# Side-chain swaps in a nanobody against an Impact N-terminal domain-containing protein

Our target is an Impact N-terminal domain-containing protein: MFDKIISDRGSRYAVSGGPARSRDEAGELLAELRRNRRFAKATHNTWAAILSGEAVRDDDGEAGASQIILQMLERADLTDHVVIVTRWYGGKHLGGDRFRHVVAAVRHYLAGIGR

Our starting nanobody is: EVQLVESGGGVVQPGGSLRLSCAASGFKISDYWVYWYRQAAGIERELIASIFPRGLKDYVDSVKGRFTISRDNSENTMYLQMNSLRAEDTGLYYCARLKTVEEIDARPGSDDYQYWGQGTLVTVSS

The site is largely helical. The nanobody's CDR1 and CDR2 loops meet the target helix carrying Gln67, Gln71 and Glu74, while CDR3 reaches across to target Phe99, Val103 and several arginines. Numbering is sequential along each chain, with no antibody scheme.

All structures here are computed, and the outcomes reflect predicted interface scores, not measured affinities. Each trial modifies the best design so far, which we call the template.

## CDR1 and CDR2 around target Glu74

Trial 1 is F52D/K99H. Binder Phe52 rests against target Ala55 and Leu70, and the backbone of binder Lys99 hydrogen-bonds to target Gln71. Predicted affinity is far lower, and no reliable pose emerges. A carboxylate beside nonpolar residues may be costly, but either swap could be responsible.

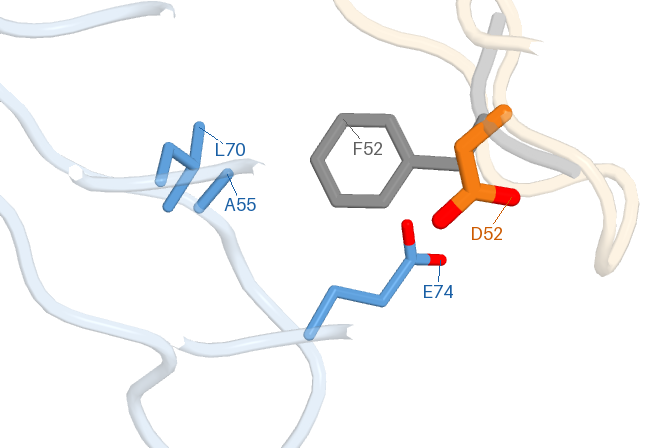
F52D overlaid on the template's pose, with the old side chain gray, the new one orange, and target Ala55, Leu70 and Glu74 blue. In every panel, a dashed line is a polar contact in that particular model; a bond that most other predictions lack is treated as absent in the text.

Trial 2, W33H, replaces a tryptophan that touches target Leu70, Gln71 and Glu74 and hydrogen-bonds to that glutamate. The variant is far superior by the score and becomes the template. Histidine keeps the hydrogen bond and the Gln71 contact, while binder Phe52 now reaches Glu74. Perhaps the smaller ring fits more easily among these polar side chains.

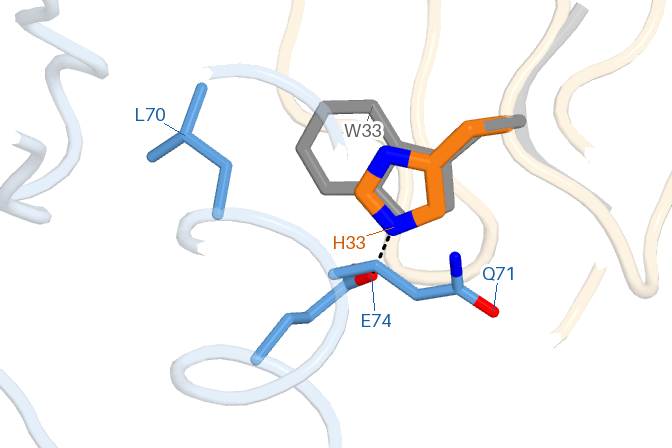
W33H beside target Leu70, Gln71 and Glu74.

In trial 3, P53L changes a proline lying against target Glu74. This swap is expected to hurt. Leucine still touches the glutamate and adds a backbone hydrogen bond to it, but binder Phe52 loses its contact there. Proline's rigidity may help shape CDR2.

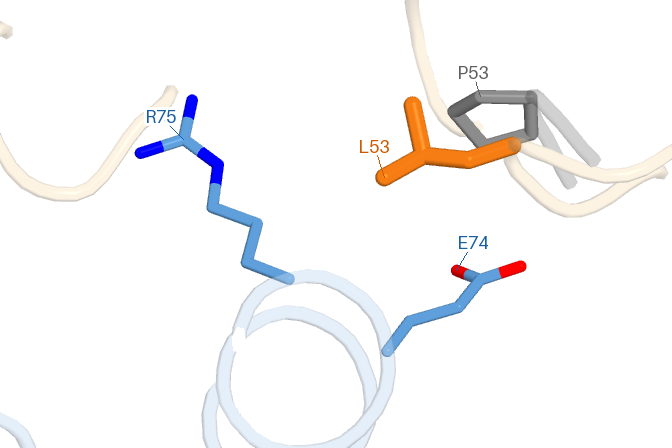
P53L with target Glu74 and Arg75.

Trial 4 is F52L, at a ring that now touches target Ala55 and Glu74. Predicted affinity is about the same, so the template stays. Leucine settles against target Leu70 instead, and binder Arg54 loses some contacts. An aromatic ring seems optional here when another hydrophobic group takes its place.

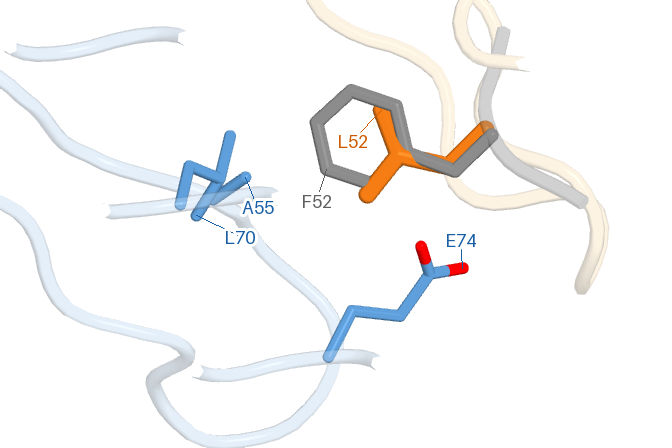
F52L among target Ala55, Leu70 and Glu74.

## CDR1 and CDR3 along the target helices

Trial 5 combines H33K/G109H. Binder His33 touches target Gln71 and hydrogen-bonds to Glu74, while the backbone of binder Gly109 bonds to target Asp97. The pair is expected to hurt badly, and the nanobody cannot be placed with confidence. Lysine may fit poorly, or the loop may need glycine's flexibility; we cannot separate the two.

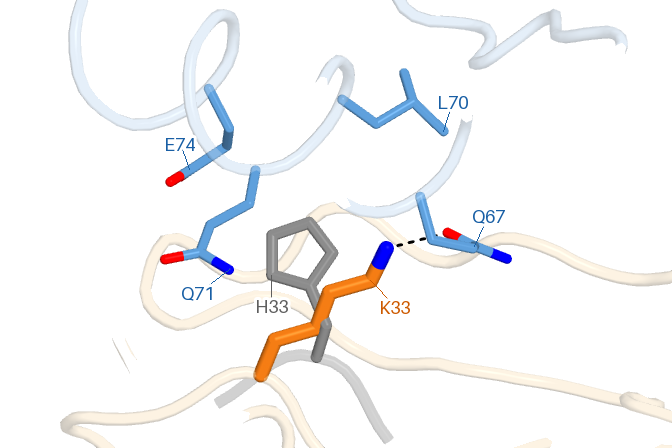
H33K near target Gln67, Leu70, Gln71 and Glu74.

Trial 6, L98I, alters a CDR3 leucine nestled against target Gln67, Ile68 and Gln71. By the score, the result is far inferior. Isoleucine keeps the first two contacts but loses Gln71. Branching closer to the backbone may suit this spot poorly, though the contacts hardly explain so large a drop.

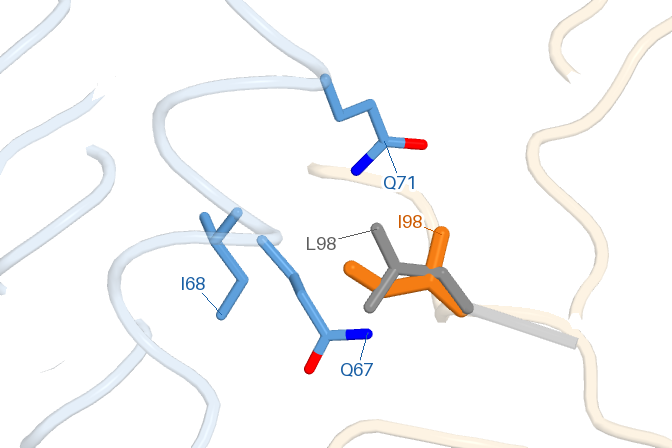
L98I against target Gln67, Ile68 and Gln71.

Trial 7 brings D105R/S110G. Binder Asp105 forms a salt bridge with target Arg107, and binder Ser110 only grazes target Gly96 and Phe99. Predicted affinity is much lower, with no trustworthy pose to inspect. Repulsion between arginines is a likely cause, although the new glycine could also loosen the loop.

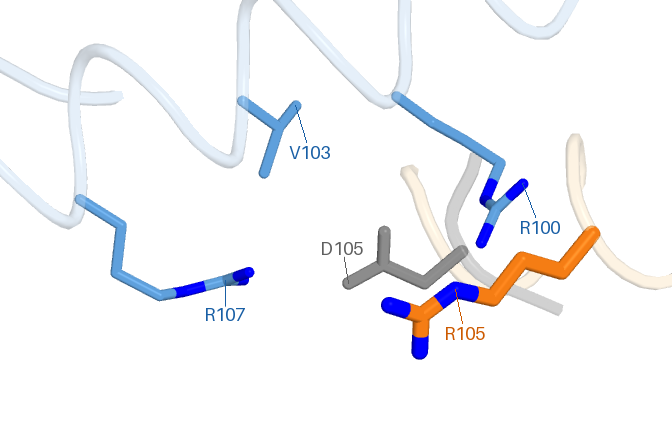
D105R overlaid on the template's pose, with target Arg100, Val103 and Arg107.

In trial 8, Y35S shortens a tyrosine that leans on target Gln67. This variant is inferior by the score. Serine makes no lasting target contact, and binder His33 loses its hold on target Gln71 and Glu74. The tyrosine probably supports its neighbors as well as filling space.

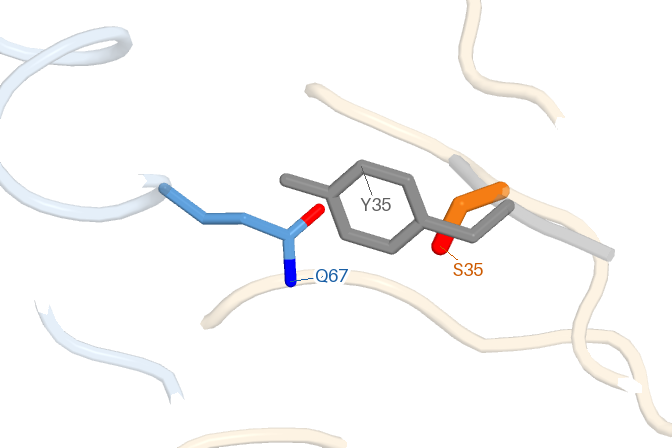
Y35S beside target Gln67.

Trial 9, E102W, replaces the glutamate that pairs with target Arg75. Predicted affinity comes out far lower. Tryptophan finds no steady partner, the pose shifts, and hydrogen bonds to target Gln67 and Glu74 disappear. That suggests the salt bridge helps position the whole nanobody.

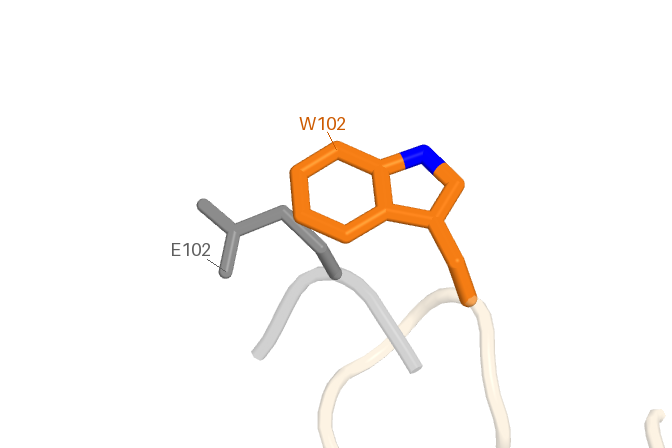
E102W, with the template overlaid on the new pose and no target residue near enough to draw.

## The base of CDR3 and the CDR2 edge

Trial 10 is H33T/Y113V. Binder His33 engages target Gln71 and Glu74, and binder Tyr113 lies against target Gly64 and Phe99. The variant is roughly level by the score, and the template stays. Threonine just brushes Gln71 and valine has no persistent contact, but CDR2 gains contacts with target Ile50, Gln71 and Glu74. Those gains may offset the losses.

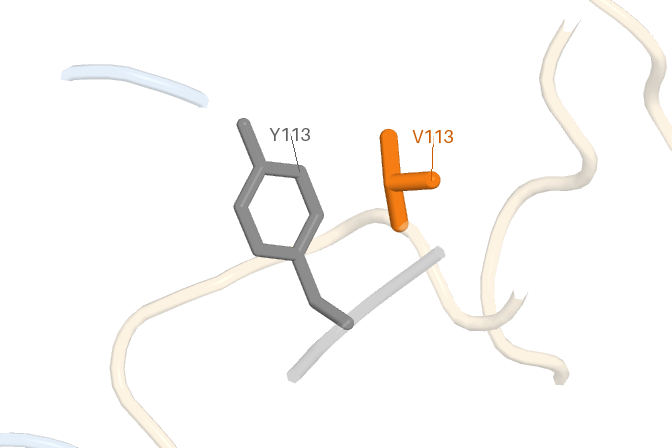
Y113V, with the template overlaid on the new pose and no target residue within drawing range.

Trial 11, R54K, changes an arginine that hydrogen-bonds to target Glu74 and forms a salt bridge with Asp77. The swap is expected neither to help nor to hurt, and is not kept. Lysine preserves both interactions, so a long, positive side chain appears sufficient.

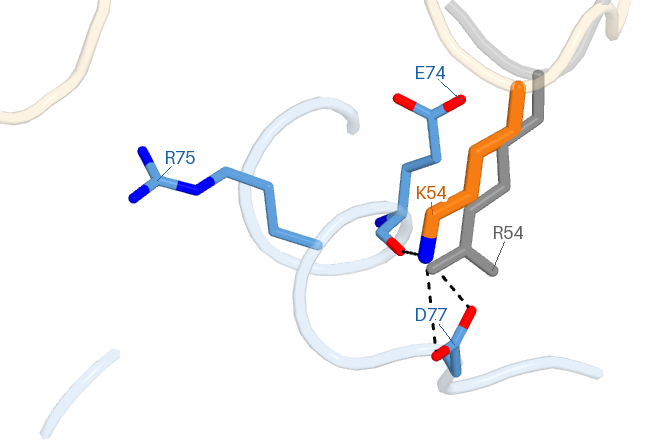
R54K with target Glu74, Arg75 and Asp77.

Trial 12 joins K99F/Y113I. Binder Lys99 bonds through its backbone to target Gln71, and binder Tyr113 touches target Gly64 and Phe99. Predicted affinity is higher, and both swaps enter the template. The binder's new Phe99 retains the backbone bond, while its Ile113 keeps both contacts and adds target Ile68. CDR3 also gains hydrogen bonds to target Gly96 and Arg100. Better nonpolar packing may contribute, but neither swap can take sole credit.

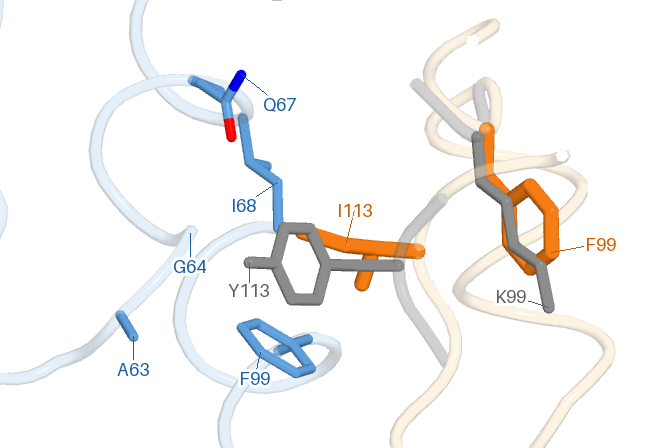
K99F/Y113I with target Ala63, Gly64, Gln67, Ile68 and Phe99.

Trial 13 is D105E/I113P. Binder Asp105 pairs with target Arg107 and bonds through its backbone to Arg100; binder Ile113 touches target Gly64, Ile68 and Phe99. Predicted affinity is essentially unchanged, so the template stands. Glutamate keeps the salt bridge, and proline still meets Ile68 and Phe99. Preserving the charge and most of the packing is apparently enough.

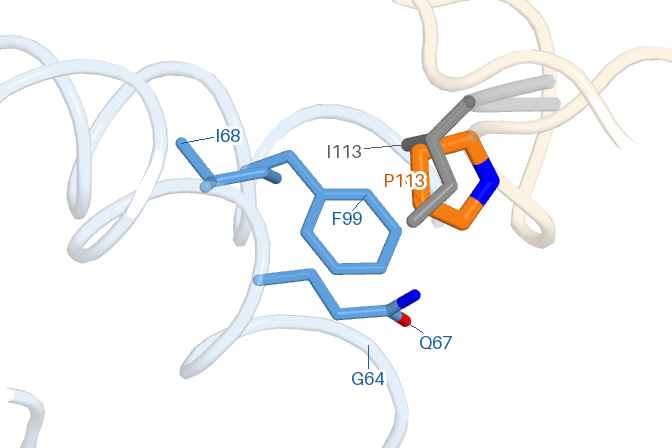
I113P near target Gly64, Gln67, Ile68 and Phe99.

## The target helix from Gln67 to Arg75

Trial 14, P53Y/E102Y, replaces the proline against target Glu74 and the glutamate paired with target Arg75. The design is far inferior by the score and yields no dependable pose. Both positions also fare poorly with single swaps, so a distorted CDR2 and a missing salt bridge could each contribute.

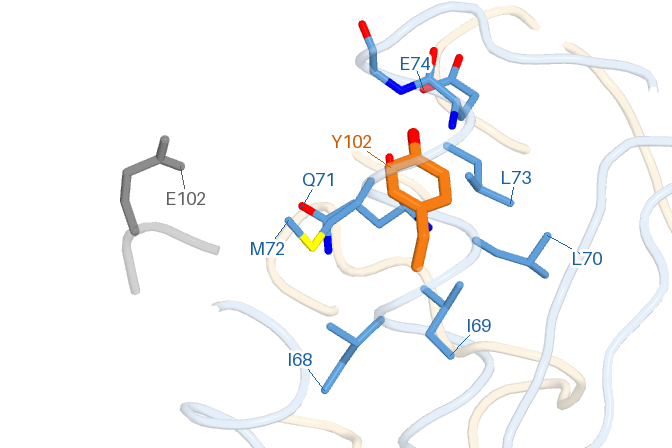
E102Y overlaid on the template's pose, along target residues Ile68 through Arg75.

In trial 15 we have H33W/L56F. Binder His33 touches target Gln71 and Glu74, and binder Leu56 touches target Gly53 and Glu54. Together the swaps are expected to hurt. Tryptophan adds target Leu70 and a hydrogen bond to Glu74, but phenylalanine retains only Gly53, and other CDR2 contacts vanish. Crowding by tryptophan would agree with trial 2, though L56F may share the blame.

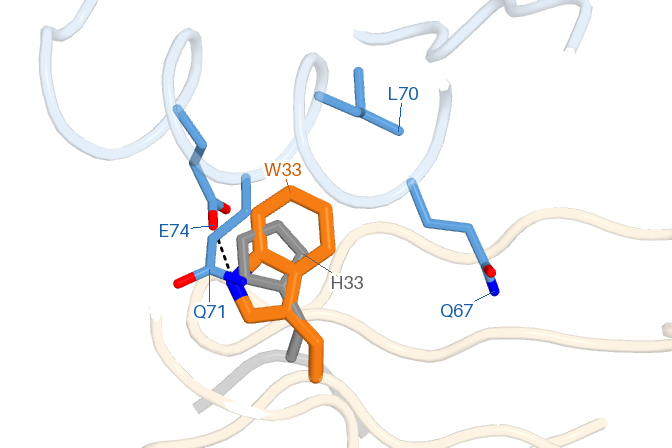
H33W beside target Gln67, Leu70, Gln71 and Glu74.

Trial 16, V101P, changes a CDR3 valine resting on target Met72 and Val103. The swap is expected to help, and it joins the template. Proline keeps both contacts and adds target Arg75. Its ring may also steady the loop right beside binder Glu102, that arginine's partner.

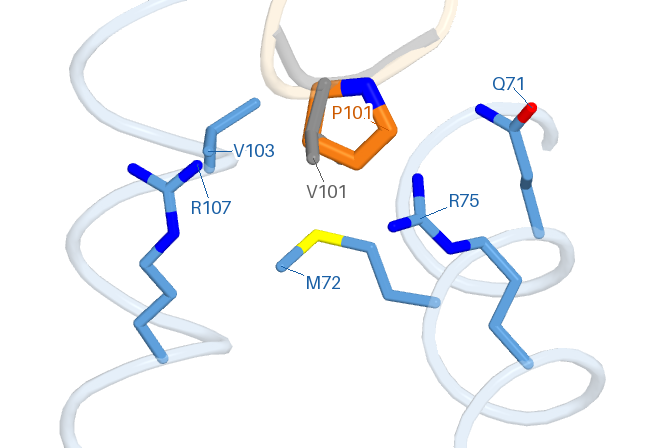
V101P among target Gln71, Met72, Arg75, Val103 and Arg107.

Trial 17 is L98F, where the leucine now touches target Gln67 and Gln71. Predicted affinity is lower. Phenylalanine meets target Gln67 and Ile68 but misses Gln71, and binder His33 and Tyr37 lose their hydrogen bonds to the target. Since isoleucine also misses Gln71, leucine's particular shape seems to matter.

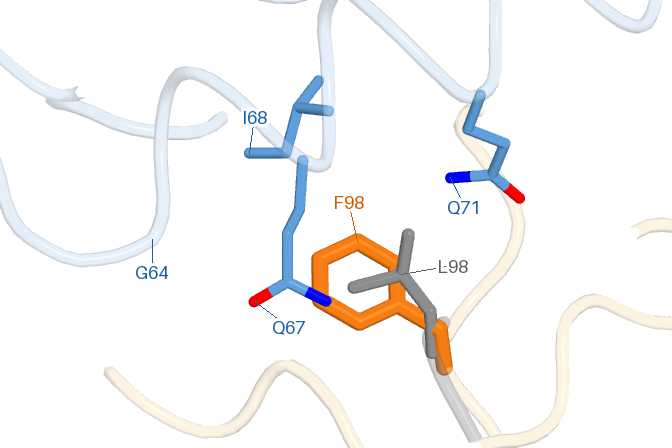
L98F with target Gly64, Gln67, Ile68 and Gln71.

## The whole interface

The best design of the series, far superior to the start by the score, carries W33H/K99F/V101P/Y113I: EVQLVESGGGVVQPGGSLRLSCAASGFKISDYHVYWYRQAAGIERELIASIFPRGLKDYVDSVKGRFTISRDNSENTMYLQMNSLRAEDTGLYYCARLFTPEEIDARPGSDDIQYWGQGTLVTVSS

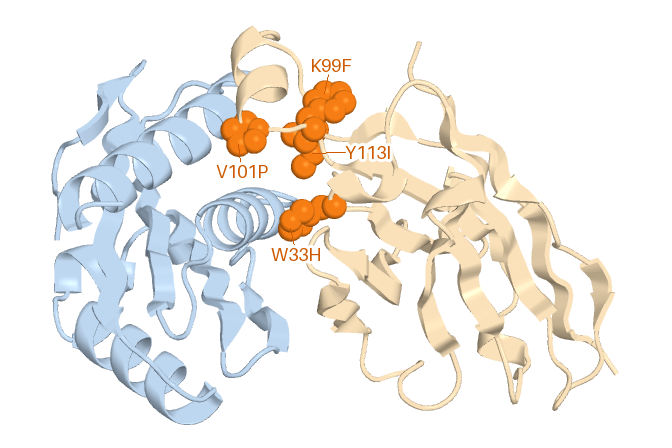
The final complex, with the target pale blue, the binder pale orange, and the side chains changed by W33H/K99F/V101P/Y113I as orange spheres.

So what does this target want? Along its Gln67, Gln71 and Glu74, the predictions favor histidine over tryptophan at binder position 33, supported by binder Tyr35 and Leu98. In CDR2 they favor a hydrophobic residue at 52, proline at 53, and either arginine or lysine at 54.

In CDR3, they favor acidic residues at 102 and 105, facing target Arg75 and Arg107. Nonpolar binder residues Pro101 and Ile113, with the untested Ile104, cover target Ile68, Met72, Phe99 and Val103. The gain with Ile113 is seen only alongside binder Phe99.

The predictions disfavor removing those CDR3 acids, replacing binder Leu98 with isoleucine or phenylalanine, shrinking binder Tyr35 to serine, or enlarging binder Pro53. Overall, they favor matched charges and side chains shaped to fit the helices over added bulk.